How a nanobody meets a jelly-roll-like edge of the Pam3 baseplate plug proteinThe surface that this binder covers is a mixed one: a greasy patch on exposed strands, bordered by loops that carry charge, with the two ends of the protein chain close by. It belongs to the plug gp18 domain-containing protein of the cyanophage Pam3 baseplate, and the sequence used here may be one domain of it. The binder is a nanobody. All the structures and binding effects described below are computed predictions; none has been measured.

Target sequence: MQEISLSPSLSQKVYVSLGGQNCAIKLHQRSTGFYIDLYVDDAAIMQGVLCLNCIYLVRYKYLGFKGDLIFVDTKGDADPVYDEIGTRFKLYYASSDEVGR
Starting nanobody: QVQLVETGGGLVQAGGSLRLSCAASGNLEYAILIGWFRQAPGKQRELVAAIILKTYTEYADSVKGRFTISRDNTKGSVYLQMNSLKPEDTAVYYCAARVEEGPRRGKRYWGRGTQVTVSS

The two are predicted to dock like this:
């Protein structure tokens, strides 16, 4: 399990190793919500996924990602918004054992 | 379905201690978040302490070093040890759990709350 370090920003791209996978994560705020793209070894796993509090982001094994990602509000019970990413809304990597599927 | 029941609230002098307990019915083994929120009169409900993904603990800045969250995996109970209590800690304390129950279907479970009152 791993917390992914992020900054409060309207958009950002971070590179991180998750469960032995070389990942790129792109985050961006739209008027309709806060969104994530995920790449492993430069191949898109998912794009344009809405981030919601305590809702797993990848979800499906057939996408080929080992484990899953989840945003958690560490101060309240709200969905992620750009200006508190990393400080309040934290992104976690959960292994398959921690997800339980 | 999950039900959460808090116990251990009460009246205590500043500097004192209380231990809150949360009994859960149902399966919370894969809860994303389990922990404690509080709400003082006229304020929004805020996170106090939580266990995230079984291993991370998060605390509100105002309680760090004074409060400790713990979980008894065999009983499925969650505890909040509150030391060095201050009048500002006066609030209703809620046990809470966040569970994913289906594709993109989050469930939010709340207890009924227990009153903690800290007199000066």
């Amino acid at each position: 399990m791993q917390e992914i370090s992020l900054s409060p920003s309207l958009s950002q791209k971070v590179y991180v190793s998750l469960g032995g996978q070389n990942c790129a994560i792109k985050l961006h705020q739209r008027s309709t919500g806060f969104y994530i793209d995920l790449y492993v070894d430069d191949a898109a796993i998912m794009q344009g996924v809405l981030c919601l509090n305590c809702i797993y982001l990848v979800r499906y094994k057939y996408l080929g990602f080992k484990g899953d990602l989840i945003f958690v509000d560490t101060k309240g019970d709200a969905d992620p918004v750009y200006d508190e990413i990393g400080t309040r809304f934290k992104l976690y990597y959960a292994s398959s054992d921690e997800v339980g599927r | 379905q999950v039900q959460l029941v808090e116990t251990g609230g009460g009246l205590v002098q500043a500097g004192g201690s209380l231990r809150l307990s949360c009994a859960a019915s149902g399966n919370l083994e894969y809860a994303i978040l389990i922990g404690w929120f509080r709400q003082a009169p006229g304020k929004q409900r805020e996170l106090v302490a939580a266990i995230i993904l079984k291993t991370y603990t998060e605390y509100a800045d105002s309680v760090k070093g004074r409060f400790t969250i713990s979980r008894d995996n065999t009983k499925g109970s969650v505890y909040l040890q509150m030391n060095s209590l201050k009048p500002e800690d006066t609030a209703v304390y809620y046990c809470a759990a966040r569970v994913e129950e289906g594709p993109r279907r989050g469930k939010r479970y709340w207890g009924r709350g227990t009153q903690v009152t800290v007199s000066s």

Residues are numbered sequentially along each chain shown, so the nanobody numbers do not follow an antibody scheme. In the starting model, I32 of the binder's CDR1 sits against target C54, Y56 and I70, while Y30 leans on V99 and G100. From CDR2, I52, L53 and Y56 cover Y92, with V72 or M1 beside it, and E58 pairs with K90. CDR3 supplies charge: R98 and R108 form salt bridges with D77, E100 does so with R59 and R101, and R104 lies along I55 and R59. This design is the first reference, and each mutant is compared with the reference of its moment.

1. Engineered into the reference, the L33E and R105F replacements are predicted to loosen binding to the target by a large margin, and the reference stays as it was. L33 of CDR1 lightly touches target C54, V72 and D73, and R105 of CDR3 grazes I55. Neither new side chain can be placed reliably, so their contacts are unknown. A likely problem is E33, which would bring a negative charge towards D73.

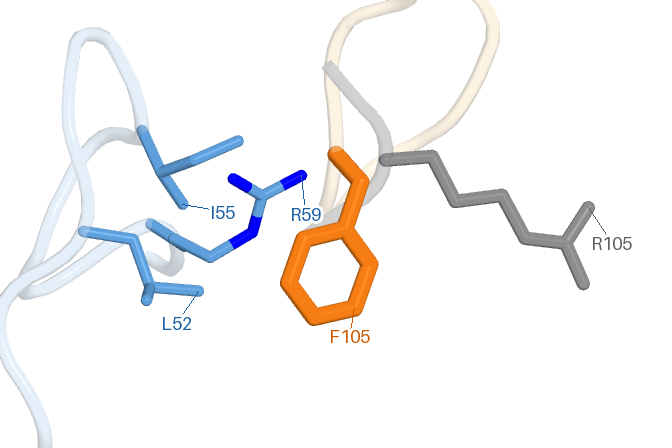
Close-up of R105F near target residues L52, I55 and R59 (blue), with the old side chain in gray and the new one in orange. Each close-up shows one of several predicted models, with close polar atoms joined by dashes; the text follows the consensus of the predictions, so the two can differ.

2. Carrying I32Y and E58Y, the binder is, in relation to the reference, predicted to be far worse at binding, so neither replacement is kept. I32 fills a greasy spot between target C54, Y56 and I70. E58 forms a salt bridge with K90 and a hydrogen bond with Y92, although it also sits near the like-charged E3. The mutant's pose is uncertain. One plausible cost is the negative charge that E58Y takes away from K90.

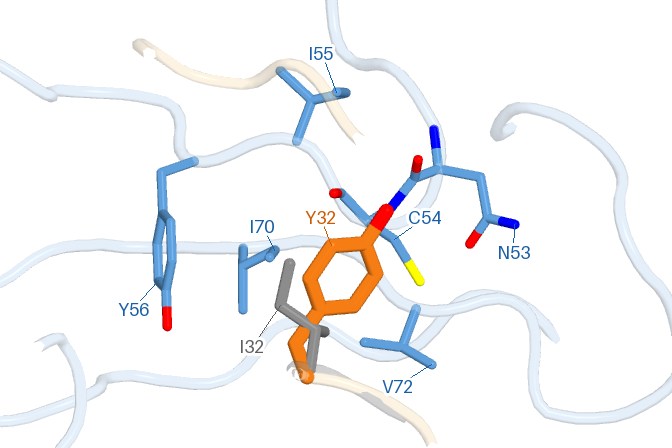
Close-up of I32Y, laid onto the earlier design's pose, near target residues C54, Y56 and I70.

3. The trio R98K, P103E and R108N appears detrimental to binding in the predictions, and the reference is retained. K98 still rests on target C54 but exchanges its salt bridge with D77 for a hydrogen bond to the backbone of G76. N108 keeps only a hydrogen bond to D77. E103 does gain contact with R59, including a hydrogen bond through its own backbone. Losing both salt bridges to D77 may outweigh that gain; framework residues F37 and L47 also lose contacts with G76 and K75.

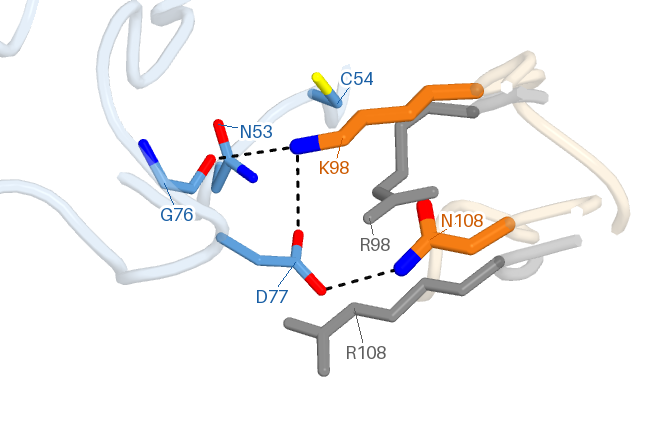
Close-up of R98K and R108N near target residues C54, G76 and D77.

4. Consider L53P, T55F and Y56V, which together are predicted to worsen binding greatly; the reference does not change. L53 and Y56 both lie against target M1 and Y92, and Y56 adds a hydrogen bond to the backbone of E3. T55 only brushes M1. None of the three new side chains has a dependable position. V56 cannot make a side-chain hydrogen bond, which probably contributes, but the three effects cannot be separated.

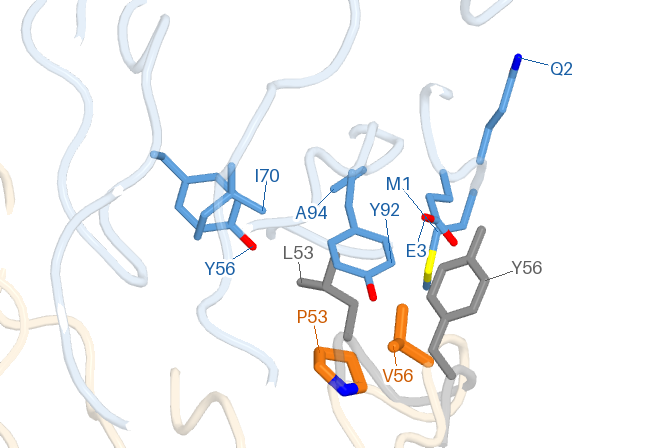
Close-up of L53P and Y56V, laid onto the earlier design's pose, near target residues M1, E3 and Y92.

5. Predicted affinity of the binder for the target following T55E, R98V and R105W, with the reference as the standard, decreases, and the three are dropped. E55 now lies close to target E98, a pairing of like charges. V98 stays against C54 but gives up the salt bridge to D77, and W105 grazes I55 much as R105 did. E100 also loses its links to the Y56 backbone and to R59. The simplest inference is a poorer balance of charge across the interface.

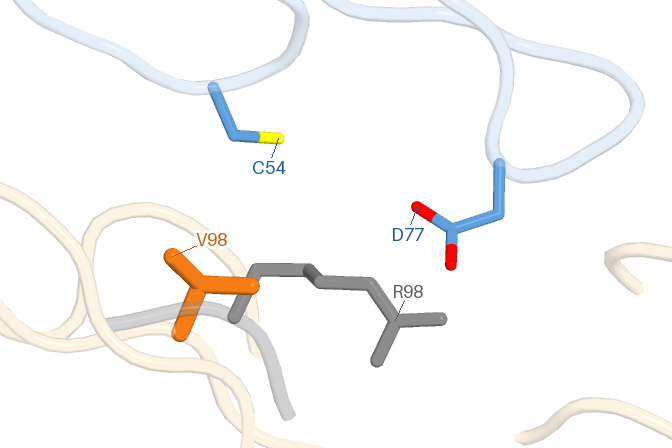
Close-up of R98V near target residues C54 and D77.

6. With I52Y, E100Y and R104V engineered in, the binder is predicted to hold the target much less tightly, and the reference stands. Y52 keeps V72 but loses Y92. Y100 still covers Y56, without the hydrogen bond to its backbone or the salt bridges to R59 and R101. V104 has only slight contact with I55 and R59 and no longer reaches the backbone of L50. The shared theme is probably lost polar and charged pairing in CDR3, though I52Y could matter as well.

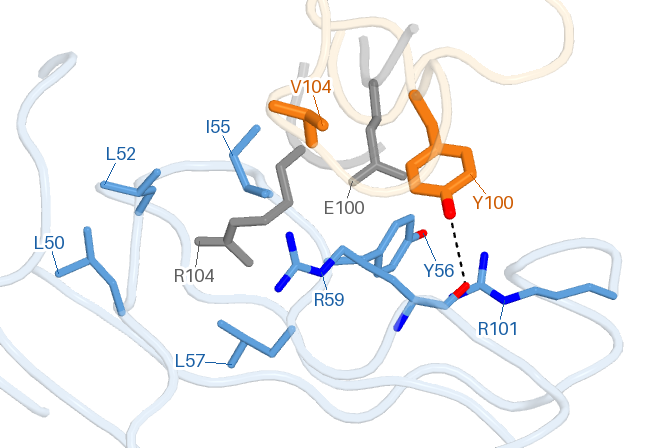
Close-up of E100Y and R104V near target residues L50, I55, Y56, R59 and R101.

7. Carrying Y30M, I32M and L53R, the binder is, in relation to the reference, predicted to be severely impaired, and it is set aside. The whole pose shifts. M30 holds no lasting contact where Y30 met V99 and G100, while M32 keeps C54 and trades Y56 and I70 for I55. R53 leaves M1 and Y92 for Y56, I70 and the backbone of C54. E58 loses its salt bridge to K90. Placing a charged arginine where leucine met a greasy surface is a likely cause of the shift.

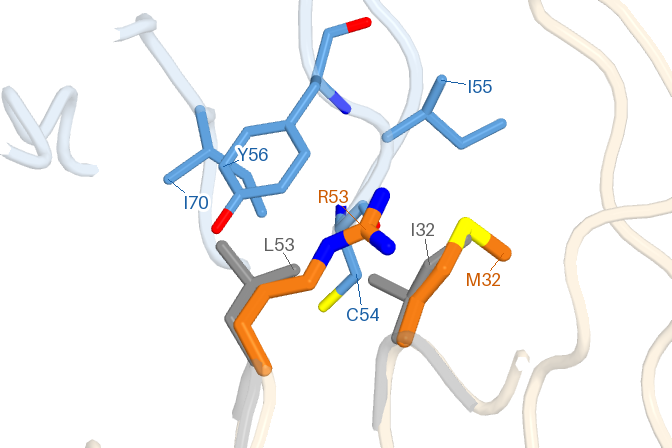
Close-up of L53R and I32M, with the old binder laid onto the new pose, near target residues C54, I55, Y56 and I70.

8. The I52V, P103I and R108G replacements appear detrimental to binding, as modelled, and the reference carries on. V52 is shorter than isoleucine and keeps Y92 but not V72. I103 still skims R59. G108 has no side chain to offer D77, so both the salt bridge and the contact disappear, which is the clearest likely cost. L47 also loses its contacts with K75, while T55 gains a hydrogen bond to E98.

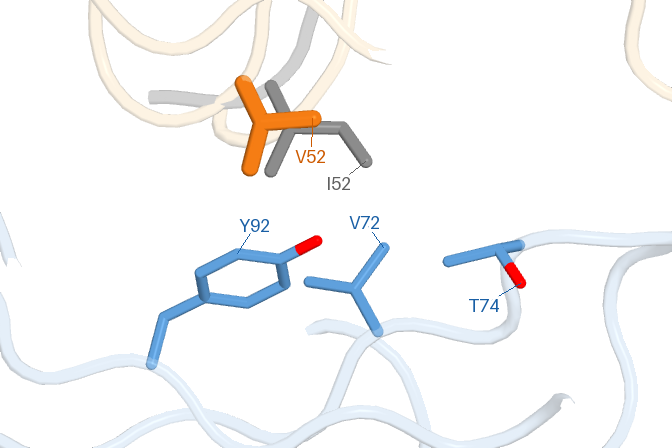
Close-up of I52V near target residues V72, T74 and Y92.

9. Consider L33I, T55I and E58Q, which as a set are predicted to worsen binding by a wide margin; the reference is kept. I33 sits more firmly on C54, and I55 finds E98. Q58 stays near T74 but loses both the salt bridge to K90 and the hydrogen bond to Y92. Elsewhere, Y30 comes away from V99 and G100. Glutamine is neutral, so the lost charge pairing with K90 is a reasonable explanation, if not a proven one.

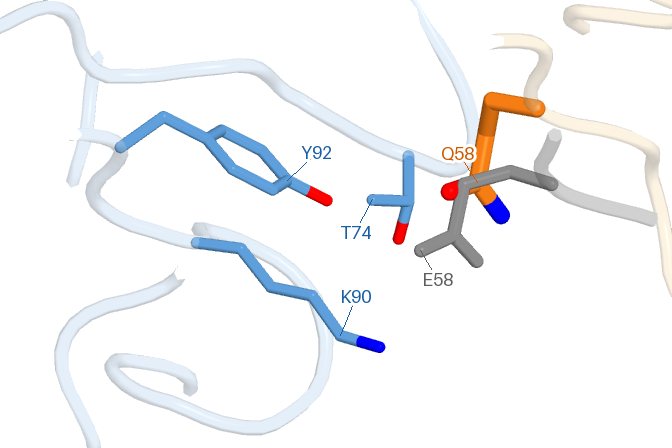
Close-up of E58Q near target residues T74, K90 and Y92.

10. Expected affinity for the target following E100Q, R104D and R108S falls relative to the reference, which remains in place. Q100 retains the hydrogen bond to the backbone of Y56 and adds contact with I55, but it cannot form salt bridges with R59 and R101. D104 loses the hydrogen bond to the backbone of L50 and touches its neighbours only lightly. S108 is short and merely grazes D77. The combined loss of charge pairing probably dominates.

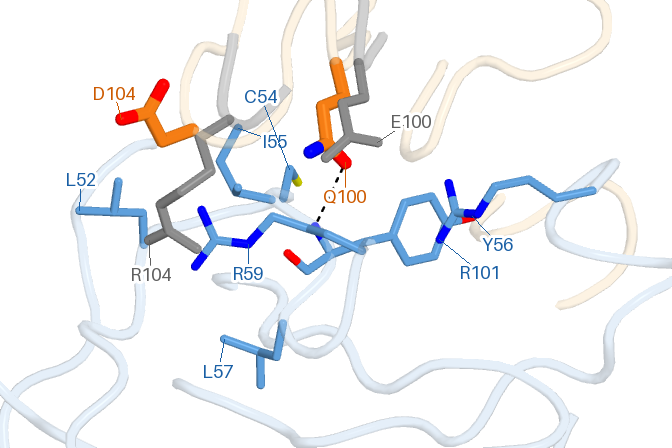
Close-up of E100Q and R104D near target residues I55, Y56, R59 and R101.

11. Engineered into the reference, Y30Q and P103I are predicted to loosen binding to the target, and neither is carried forward. Y30 rests on V99 and G100 near the end of the target chain, whereas Q30 makes no steady contact there. I103 keeps the same faint touches on R59 and Y60 that P103 has. The loss of an aromatic surface at position 30 is therefore the more visible difference, though the pair was not tested apart.

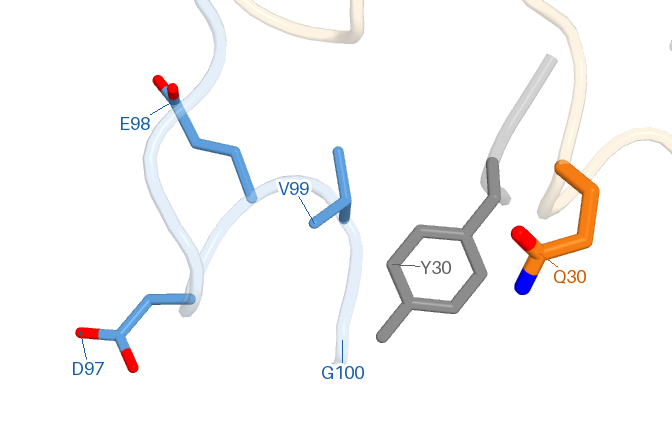
Close-up of Y30Q near target residues E98, V99 and G100.

12. Carrying L33I and R108K, the binder is, in relation to the reference, predicted to be impaired, and the reference holds. K108 preserves the salt bridge to D77 but covers less of that residue. I33 touches only C54, and E100 loses its hydrogen bond to the backbone of Y56. Against this, Y56 of the binder gains a hydrogen bond to the backbone of M1, and P103 gains one to R59 through its own backbone. These mixed contacts do not clearly explain the result.

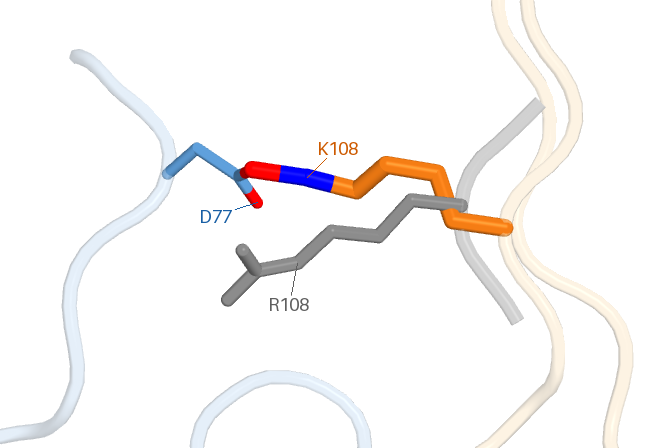
Close-up of R108K near target residue D77.

13. The R105Y and R108Y replacements appear beneficial to binding in the predictions, and this mutant becomes the new reference. Y105 grazes I55 just as R105 did. Y108 gives up the salt bridge but stays against D77 and forms a hydrogen bond with N53. Nearby, L33 gains C54 and F37 gains D77; I52 exchanges Y92 for M1, and Y30 leaves V99 and G100. Tyrosine's mix of aromatic surface and polar hydroxyl may suit position 108, but the two changes came together.

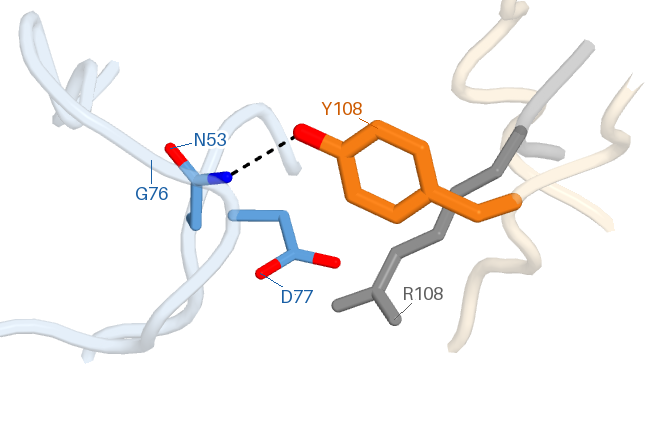
Close-up of R108Y near target residues N53, G76 and D77.

14. Consider I52L, L53V and E100Q, made on the new reference, which together are predicted to improve binding; the reference now includes all three. L52 keeps the same neighbours, M1 and V72. V53 stays on M1 and turns from Y56 and I70 to E98. Q100 gives up a salt bridge with R59 but still touches it, along with I55 and Y56, and gains a hydrogen bond to the backbone of Y56. That polar exchange may help, although no single replacement can be credited.

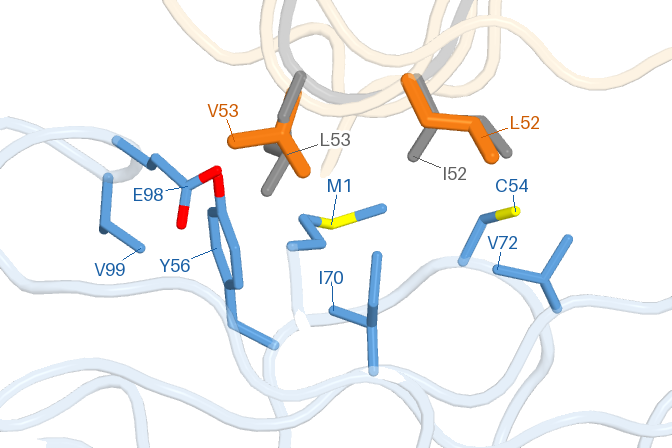
Close-up of L53V and I52L near target residues M1, Y56, I70, V72 and E98.

15. Predicted affinity of the binder for the target following E58I, R98M and Y108S increases relative to the reference, and all three are carried forward. I58 leaves T74 and loses a hydrogen bond to Y92, but now lies against that ring. M98 gives up I55 and a hydrogen bond to the backbone of N53, keeping C54 and adding D77. S108 forms a hydrogen bond with D77 in place of the one to N53. Greasy side chains at 58 and 98 may suit their neighbours better here, but the credit is shared.

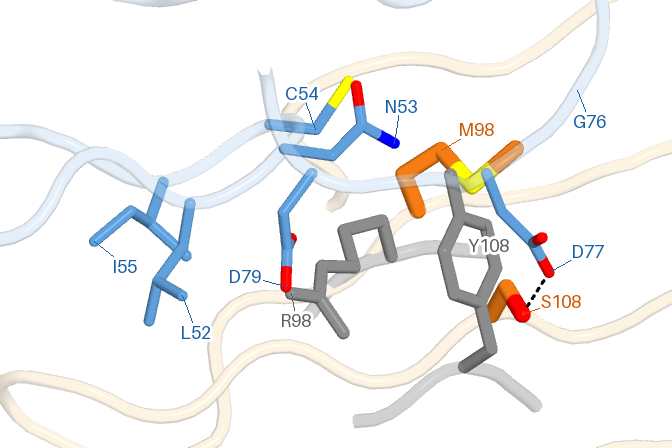
Close-up of R98M and Y108S near target residues N53, C54, I55 and D77.

16. Engineered into this latest reference, V53F and R104Y are predicted to loosen binding to the target, so the reference is unchanged. F53 keeps M1, Y56 and V99 and also reaches I70 and A94. Y104 lies against R59, where R104 had only faint contact with V49, L52 and I55. More contacts thus accompany a poorer prediction. The bulk of phenylalanine may fit badly at position 53, but the contacts themselves do not show why.

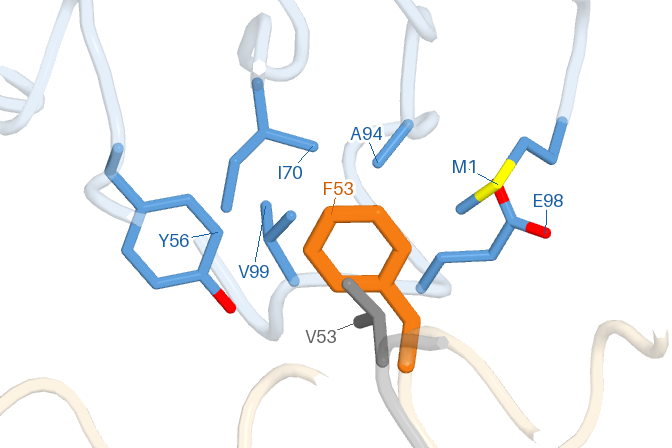
Close-up of V53F near target residues M1, Y56, I70, A94 and V99.

17. Carrying L33F and R104Y, the binder is, in relation to the reference, predicted to be about equal in binding, and the reference is not replaced. F33 keeps the contacts of L33 with C54 and V72. Y104 again covers R59, Q100 gains Y56, and P103 gains a backbone hydrogen bond to R59. In return, L52 loses I70 and V53 loses V99. These gains and losses plausibly offset one another.

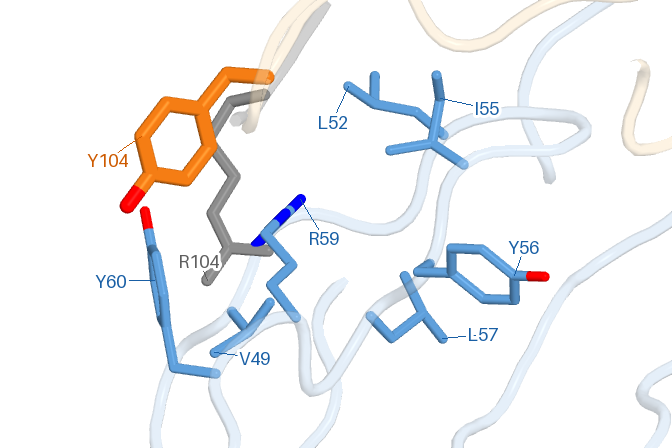
Close-up of R104Y near target residues V49, L52, I55 and R59.

The best design overall is the mutant from paragraph 15. It differs from the starting nanobody by I52L, L53V, E58I, R98M, E100Q, R105Y and R108S, and its predicted binding is far better than the start's.

Final nanobody: QVQLVETGGGLVQAGGSLRLSCAASGNLEYAILIGWFRQAPGKQRELVAAILVKTYTIYADSVKGRFTISRDNTKGSVYLQMNSLKPEDTAVYYCAAMVQEGPRYGKSYWGRGTQVTVSS

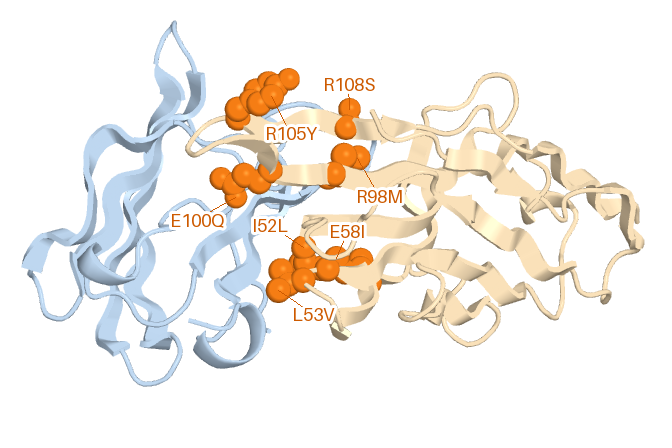
The whole final complex, with the target in pale blue, the binder in pale orange, and the side chains that differ from the start as orange spheres.

What this target wants, as far as the predictions go, is a greasy centre with a selectively polar rim. I32, L33, L52 and V53 of the binder cover target M1, C54, Y56, I70 and V72, and Y56 and I58 lie near Y92. The predictions favor keeping I32 and Y56, since every mutant that changes them falls far behind. At 52, leucine belongs to a successful set, while valine and tyrosine appear only in poorer ones. At 53, valine does well in company; proline, arginine and phenylalanine do not. Position 33 tolerates phenylalanine, but glutamate is best avoided.

Around D77, the final model uses S108 and W110 for hydrogen bonds, with M98 alongside. Serine at 108 also appears in a losing set, so its value depends on its partners, and glycine removes the contact altogether. Q100 likewise appears on both sides, but its hydrogen bond to the backbone of Y56 is a feature worth keeping. At 58, isoleucine succeeds where glutamine and tyrosine fail, each time among other changes. Y30 looks less essential than it first seems, because a better design loses its contacts with V99 and G100.

The predictions also favor leaving P103 and T55 alone, as no mutant that changes them improves, and avoiding new negative charge near D73 or E98. Above all, more contacts do not guarantee a better prediction, and replacements made together still need testing one by one.